# Side-chain changes in a minibinder against an MpsC domain protein

The target was the Na+-translocating membrane potential-generating system MpsC domain-containing protein from Bacillota.

Target sequence: MTKSKKKLESELNEAFIKLHRDLIGRGPQEIKTYIVQDMIIARFKGVLTIEEKHLVNHQYGKKLVKQMRQVLREMYSQDFEKIVEQYTNCTVLSSHSDISTRMGERIEVFILDKNLEKLLD

Starting minibinder: ESYDERISVEQLISAAEKIIPLGRAVLQGEGKEKFNAVANYLVDNDIDDDDEMTKVTMKAFGLNKDEAASFVHVFVKPIKKKAKEEKEAKEAAQ

Nothing here was measured experimentally; all structures and binding effects were computational predictions.

## G23V

Judged against the starting design, the G23V mutant's predicted hold on the target was far looser. Gly23, in binder helix 1, had only grazed target Val71 and Met75, and with valine there the complex could not be modelled reliably. Glycine probably let the helix approach more closely than a branched side chain would allow. The starting design remained the template, the best so far and the basis for further changes.

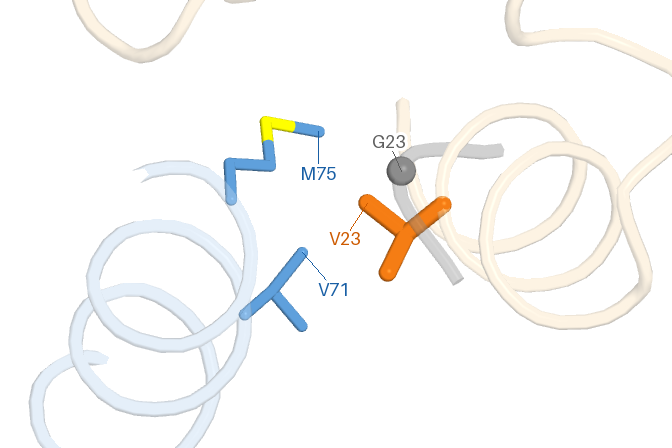
G23V laid onto the template's pose near target Val71 and Met75, with the old residue gray, the new one orange and target residues blue. Dashes in these pictures mark polar contacts in a single prediction; the text follows the consensus of the predictions, so the two can differ.

## L12P

For L12P, the prediction was essentially unaltered binding. Leu12 in binder helix 1 had rested against target Glu51 and Leu55, and proline kept only the Leu55 contact. Proline usually strains a helix, and the contacts did not explain why it was tolerated here. The template kept leucine.

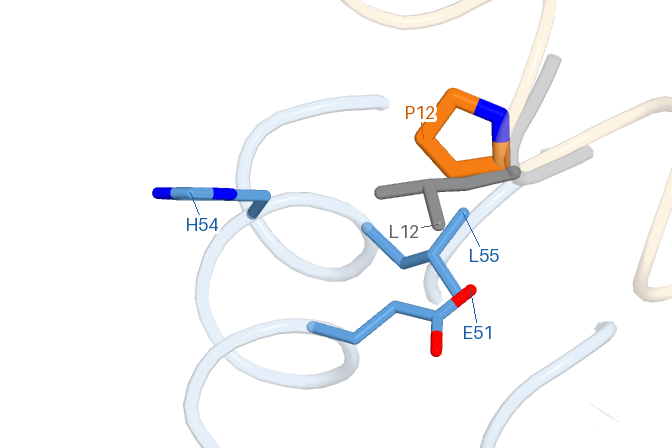
L12P beside target Glu51, His54 and Leu55.

## L27Y and I79T

What L27Y and I79T did to computed binding was reduce it, and neither was kept. Binder Leu27 in helix 1 had covered target Val71, Glu74 and Met75, while binder Ile79 in helix 4 had met target Tyr76 through packing and a backbone hydrogen bond. The mutant's placement was uncertain. Either tyrosine's bulk or threonine's polarity could have disturbed these largely nonpolar contacts.

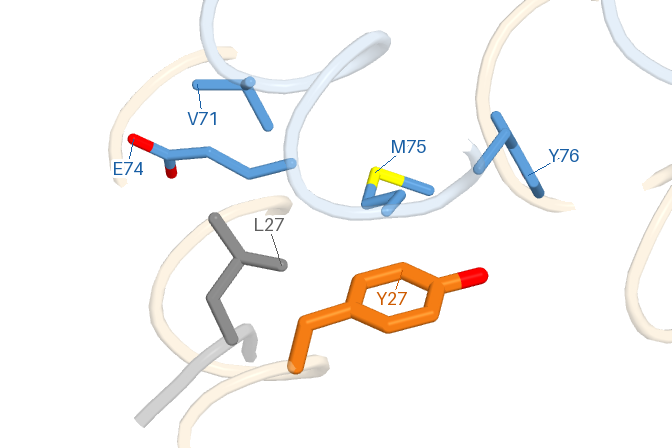
L27Y with target Val71, Glu74, Met75 and Tyr76.

## F75Y and K82V

The mutant carrying F75Y and K82V was predicted to be strongly affinity-lowering, and was set aside. In binder helix 4, Phe75 had nestled among target Val71, Leu72 and Met75, and binder Lys82 had formed a salt bridge with target Asp79. No dependable bound structure emerged. Burying a hydroxyl and removing a charge pair were both plausible costs, but they could not be separated.

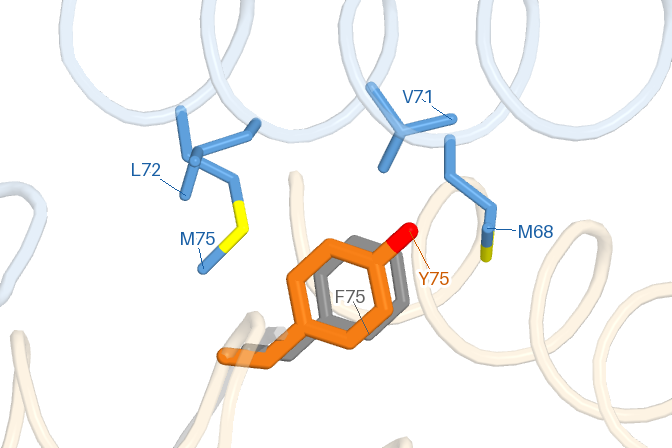
F75Y among target Met68, Val71, Leu72 and Met75.

## I13T and E17K

With I13T and E17K, the modelled grip was much looser than the template's. Both residues of binder helix 1 had leaned on target Tyr60 and Leu64, with the glutamate also hydrogen-bonding to the tyrosine. The mutant could not be positioned with confidence and was dropped. Threonine presumably offered less nonpolar surface, and lysine could not accept a hydrogen bond as glutamate could.

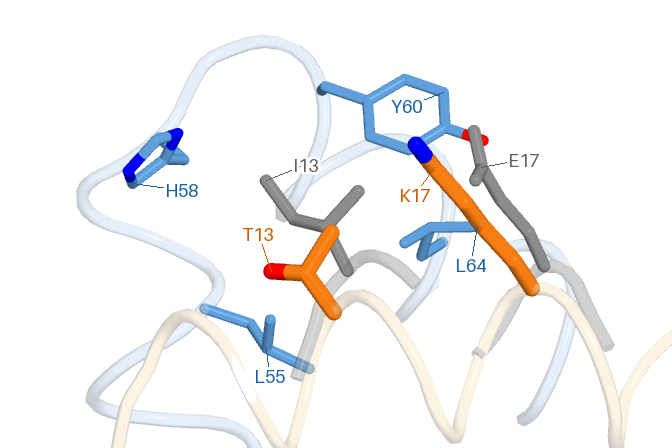
I13T and E17K facing target Leu55, His58, Tyr60 and Leu64.

## V9I

Modelling V9I gave about the same binding as the template. Val9 in binder helix 1 had touched target His58, and isoleucine also reached target His54 and Leu55. Elsewhere, binder Tyr3 picked up target Glu51, while binder Ile79 lost its packing against target Tyr76. The extra reach brought no evident net benefit, so valine stayed.

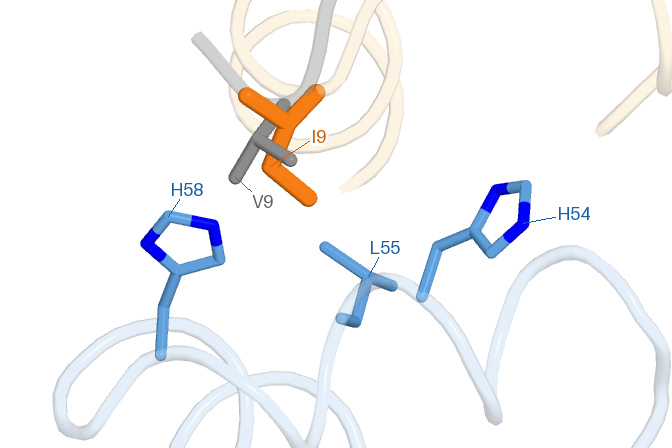
V9I next to target His54, Leu55 and His58.

## I20M

The effect of I20M was to reduce predicted binding sharply. Ile20 in binder helix 1 had fitted against target Leu64, Gln67 and Met68, whereas the methionine mutant had no trustworthy bound arrangement. Since methionine is also hydrophobic, the site seemed to need isoleucine's compact, branched shape as well as its greasiness. The template was unchanged.

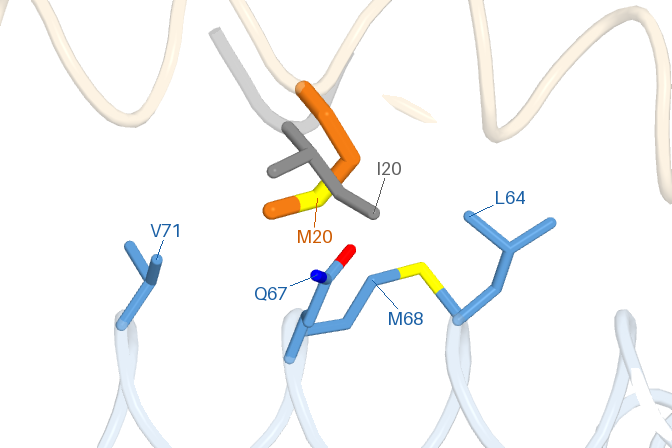
I20M against target Leu64, Gln67, Met68 and Val71.

## Y3F and P78D

Y3F with P78D was computed to be affinity-lowering, and the pair was discarded. Tyr3, in a binder loop, had made no consistent contact, while Pro78 in binder helix 4 had lain against target Leu23 and Tyr76. Putting a carboxylate on that nonpolar surface looked the likelier cause, though paired changes and an unresolved binding mode left this open.

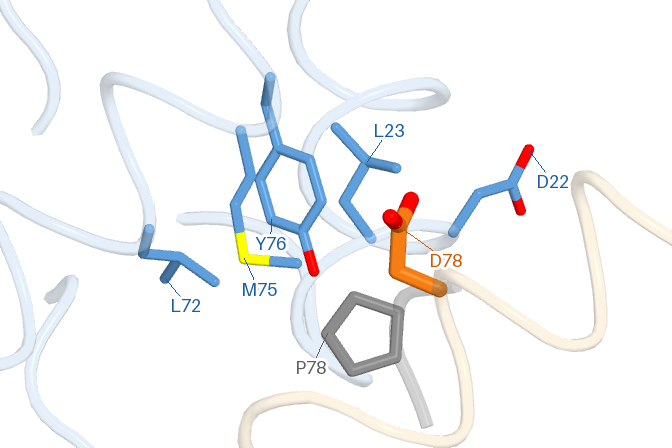
P78D near target Asp22, Leu23, Leu72, Met75 and Tyr76.

## K81F

Compared with the template, K81F had a far firmer predicted hold. Lys81 in binder helix 4 had touched only target Asp22; phenylalanine kept that contact and spread onto target Leu19 and Leu23. The ring probably buried a hydrophobic patch that lysine had left uncovered.

Nearby, binder Lys82 gained a hydrogen bond to the backbone of target Met75, and binder Glu85 no longer sat close to the like charge of target Asp22. Binder Pro78 and Ile79 both gave up packing against target Tyr76. This mutant became the template.

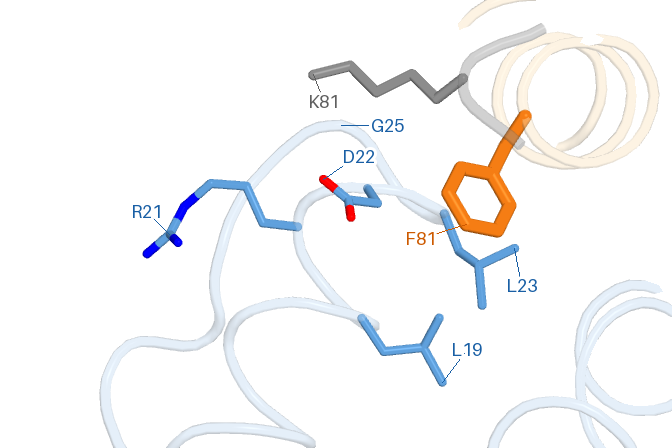
K81F with target Leu19, Asp22 and Leu23.

## I20T and H73R

For I20T with H73R, the calculation returned severely impaired binding. Binder Ile20 had contacted target Leu64, Gln67 and Met68, and His73 in binder helix 4 had hydrogen-bonded to target Glu51. No convincing complex was obtained. The earlier sensitivity of position 20 made threonine a suspect, but the longer arginine might also have spoiled the hydrogen bond. Neither change was carried forward.

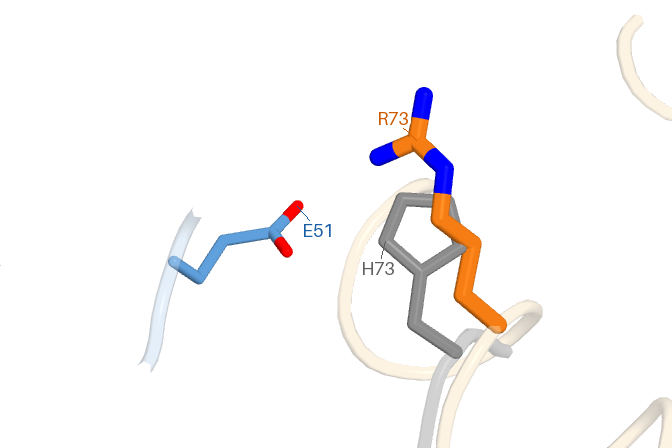
H73R laid onto the template's pose beside target Glu51.

## V74D and F75Y

Together, V74D and F75Y greatly reduced expected binding and were rejected. In binder helix 4, Val74 had touched target Met68, and its neighbour Phe75 had engaged target Met68, Val71, Leu72 and Met75. The mutant's bound geometry was indeterminate. A charge and a hydroxyl were probably expensive to bury against such an oily surface, although their separate shares were unknown.

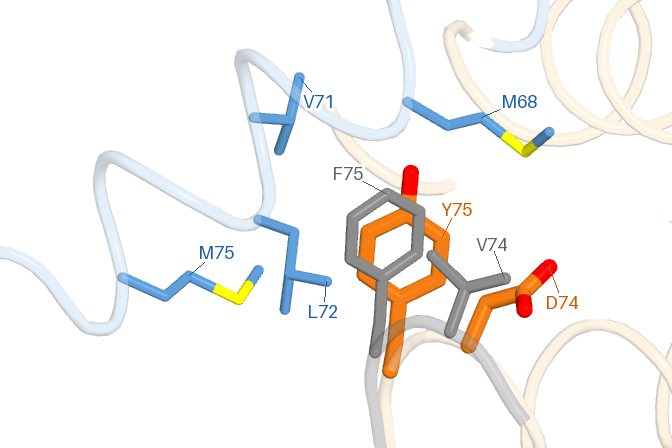
V74D and F75Y laid onto the template's pose, with target Met68, Val71, Leu72 and Met75.

## F75L

F75L came out as affinity-lowering in the prediction. Where binder Phe75 had spanned target Met68, Val71, Leu72 and Met75, leucine reached only Met75, and binder Ile19 also lost touch with target Met68. Leucine preserved the nonpolar character but apparently lacked the breadth to fill the site. Phenylalanine stayed in the template.

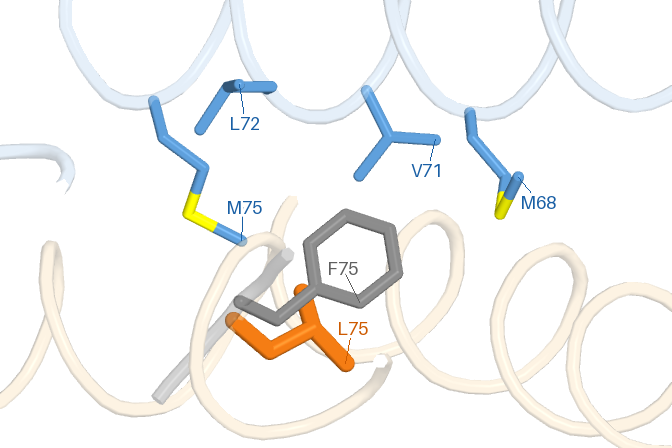
F75L opposite target Met68, Val71, Leu72 and Met75.

## G23I

Set against the template, G23I had a far weaker computed hold and was not retained. Binder Gly23 had made only glancing contact with target Val71 and Met75, and the isoleucine mutant could not be placed reliably. This echoed the valine result and suggested that the sparse contacts reflected a tight approach, with no cavity for a branched side chain.

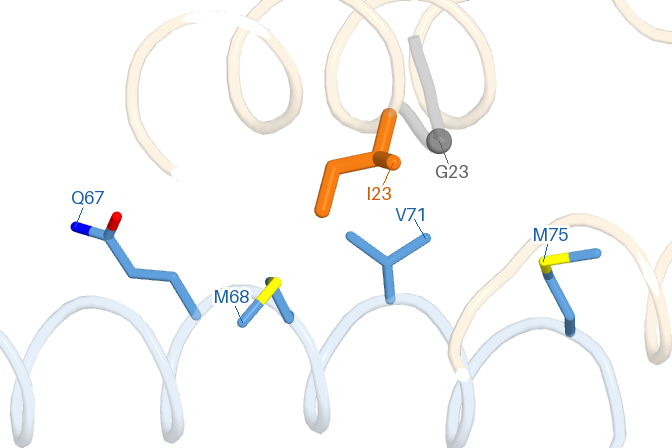
G23I near target Gln67, Met68, Val71 and Met75.

## S70L

The prediction for S70L was improved binding. Ser70 in binder helix 4 had scarcely reached target Glu51, whereas leucine settled against both Glu51 and Met68 of the target. The larger nonpolar side chain plausibly extended the hydrophobic cluster around that methionine. S70L joined K81F in the template.

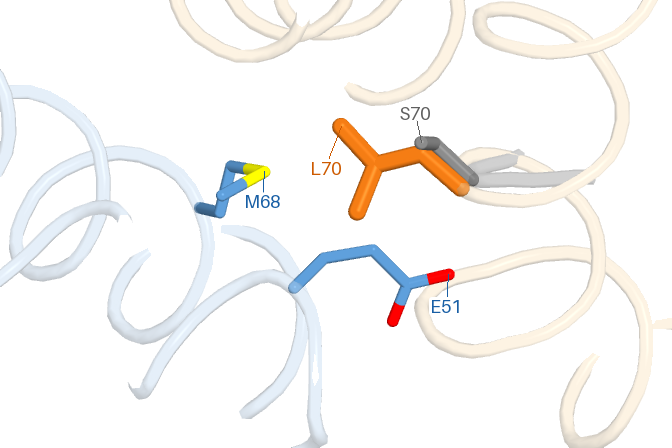
S70L with target Glu51 and Met68.

## A16V and I20E

What A16V and I20E did to modelled binding was cut it drastically, so both were dropped. In binder helix 1, Val16 kept alanine's contacts with target Leu64 and Met68. Binder Glu20, however, left target Leu64, Gln67 and Met68 and touched only Val71.

Binder Arg24 also gained target Val71, but binder Leu12, Ile13 and Val26 lost target His54, His58 and Met75, respectively. A charge at position 20 may have displaced the helix, though crowding by valine could have contributed.

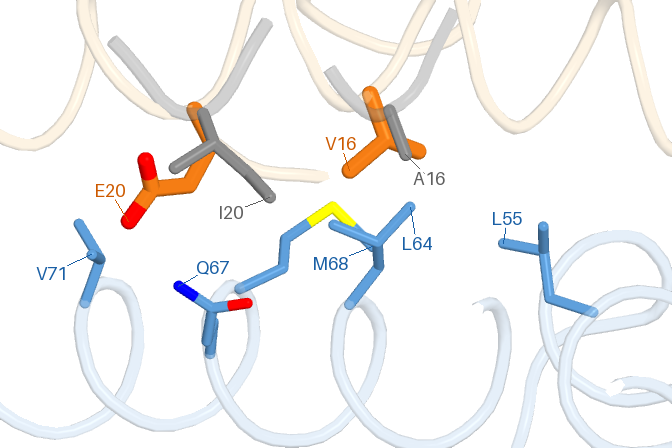
A16V and I20E facing target Leu55, Leu64, Gln67, Met68 and Val71.

## F81R

F81R was predicted to lower affinity. Binder Arg81 kept the contact with target Asp22 and reached target Gly25, hydrogen-bonding to its backbone, but abandoned target Leu19 and Leu23. Binder Pro78 also lost target Leu23, and binder Lys82 lost its hydrogen bond to the target Met75 backbone. The new polar contact apparently could not repay the lost hydrophobic packing, and the template kept phenylalanine.

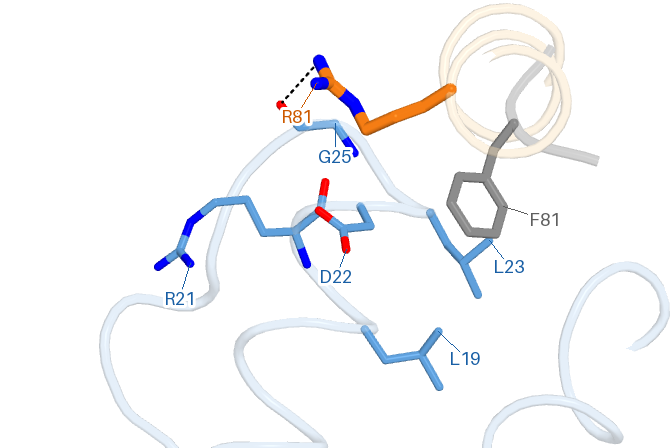
F81R beside target Leu19, Asp22, Leu23 and Gly25.

## I7L and V26W

With I7L and V26W, the predicted grip was firmer than the template's. Ile7, in a binder loop, had lacked a stable partner, while leucine lay against target Ile50 and His54. In binder helix 1, Trp26 touched target Met75, as valine had. Binder Tyr3 gained packing and a hydrogen bond with target Glu51, and binder Asp4 gained target Ile50.

A better seated loop could have explained the gain, but so could broader coverage by tryptophan. Both changes entered the template.

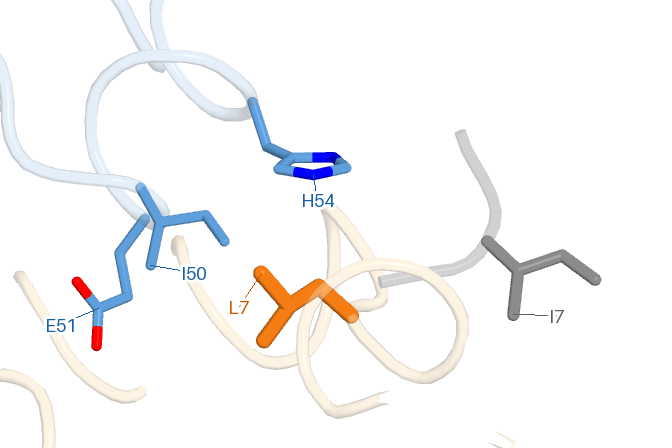
I7L near target Ile50, Glu51 and His54, with the previous binder laid onto the new pose.

## I79A and F81K

Modelling I79A with F81K gave greatly impaired binding, and the template stood. Alanine at binder position 79 lost isoleucine's contact with target Met75. Binder Lys81 formed a salt bridge with target Asp22 but no longer covered target Leu19 and Leu23. Binder Glu85 again approached the like charge of target Asp22, and binder Tyr3 and Asp4 lost target Glu51 and Ile50, respectively. Lost nonpolar packing probably outweighed the salt bridge, in keeping with the other mutants at position 81, though alanine's share was not isolated.

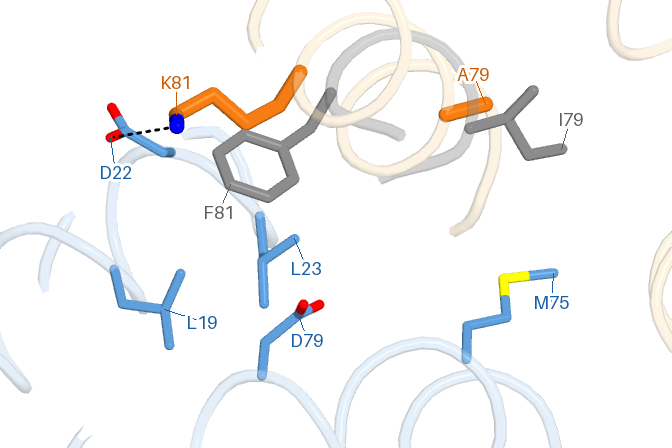
I79A and F81K with target Leu19, Asp22, Leu23, Met75 and Asp79.

## D4L

D4L did essentially nothing to predicted binding. Asp4 in the binder loop had touched target Ile50 and hydrogen-bonded to target His54; leucine instead met target Glu51. Binder Glu5 took up target Ile50, while binder Tyr3 lost target Glu51 and binder Leu7 lost target His54. The loop seemed to trade one set of contacts for a comparable one, and the change was not kept.

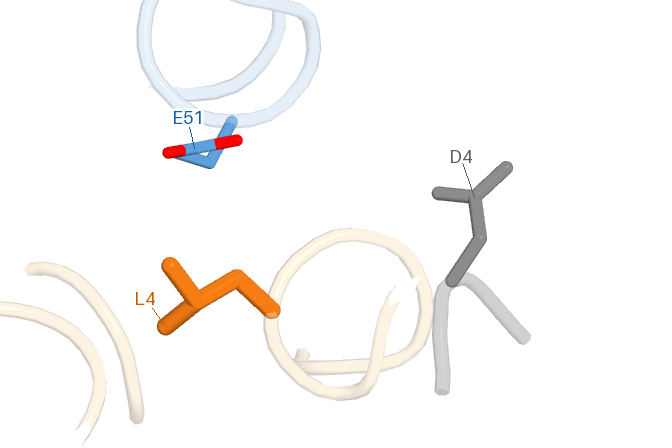
D4L beside target Glu51, with the previous binder laid onto the new pose.

## The best design

The highest-ranked design carried I7L, V26W, S70L and K81F. It was predicted to bind far better than the starting design, and its interface was modelled with confidence.

Final sequence: ESYDERLSVEQLISAAEKIIPLGRAWLQGEGKEKFNAVANYLVDNDIDDDDEMTKVTMKAFGLNKDEAALFVHVFVKPIKFKAKEEKEAKEAAQ

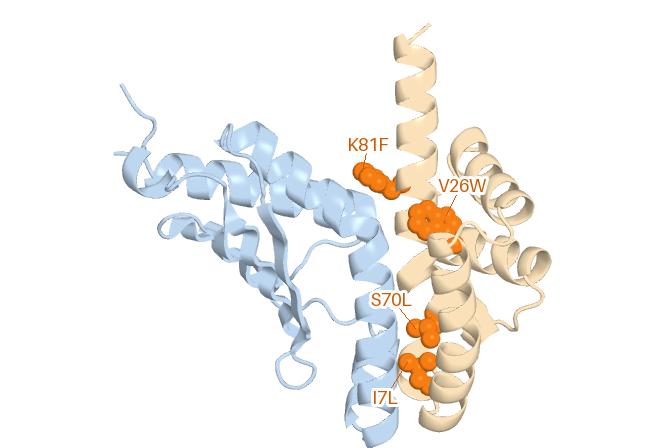
The whole final complex, with the target pale blue, the binder pale orange and the side chains that differ from the start as orange spheres.

## What the target wanted from a binder

The predictions favored two binder helices presenting closely fitted nonpolar side chains to target Leu64, Met68, Val71, Leu72 and Met75. At the centre, the binder did best with branched Ile20, tiny Gly23 and aromatic Phe75. Single changes supported two extensions of this surface: binder Leu70 against target Glu51 and Met68, and especially binder Phe81 over target Leu19 and Leu23.

Evidence from paired changes was less specific. It favored binder Leu7 with Trp26, and keeping nonpolar Ile13, Leu27, Val74, Pro78 and Ile79. It was also consistent with preserving the polar links from binder Glu17, His73 and Lys82 to target Tyr60, Glu51 and Asp79, respectively. Binder positions 4, 9 and 12 each tolerated the one change tried.

The predictions argued against branched bulk at binder position 23, a smaller side chain at 75, a positive charge at 81, and replacing Ile20, even with methionine. Mutants that brought hydroxyls or carboxylates into the hydrophobic face also fared poorly, so the favored choice there was a nonpolar side chain shaped to its site.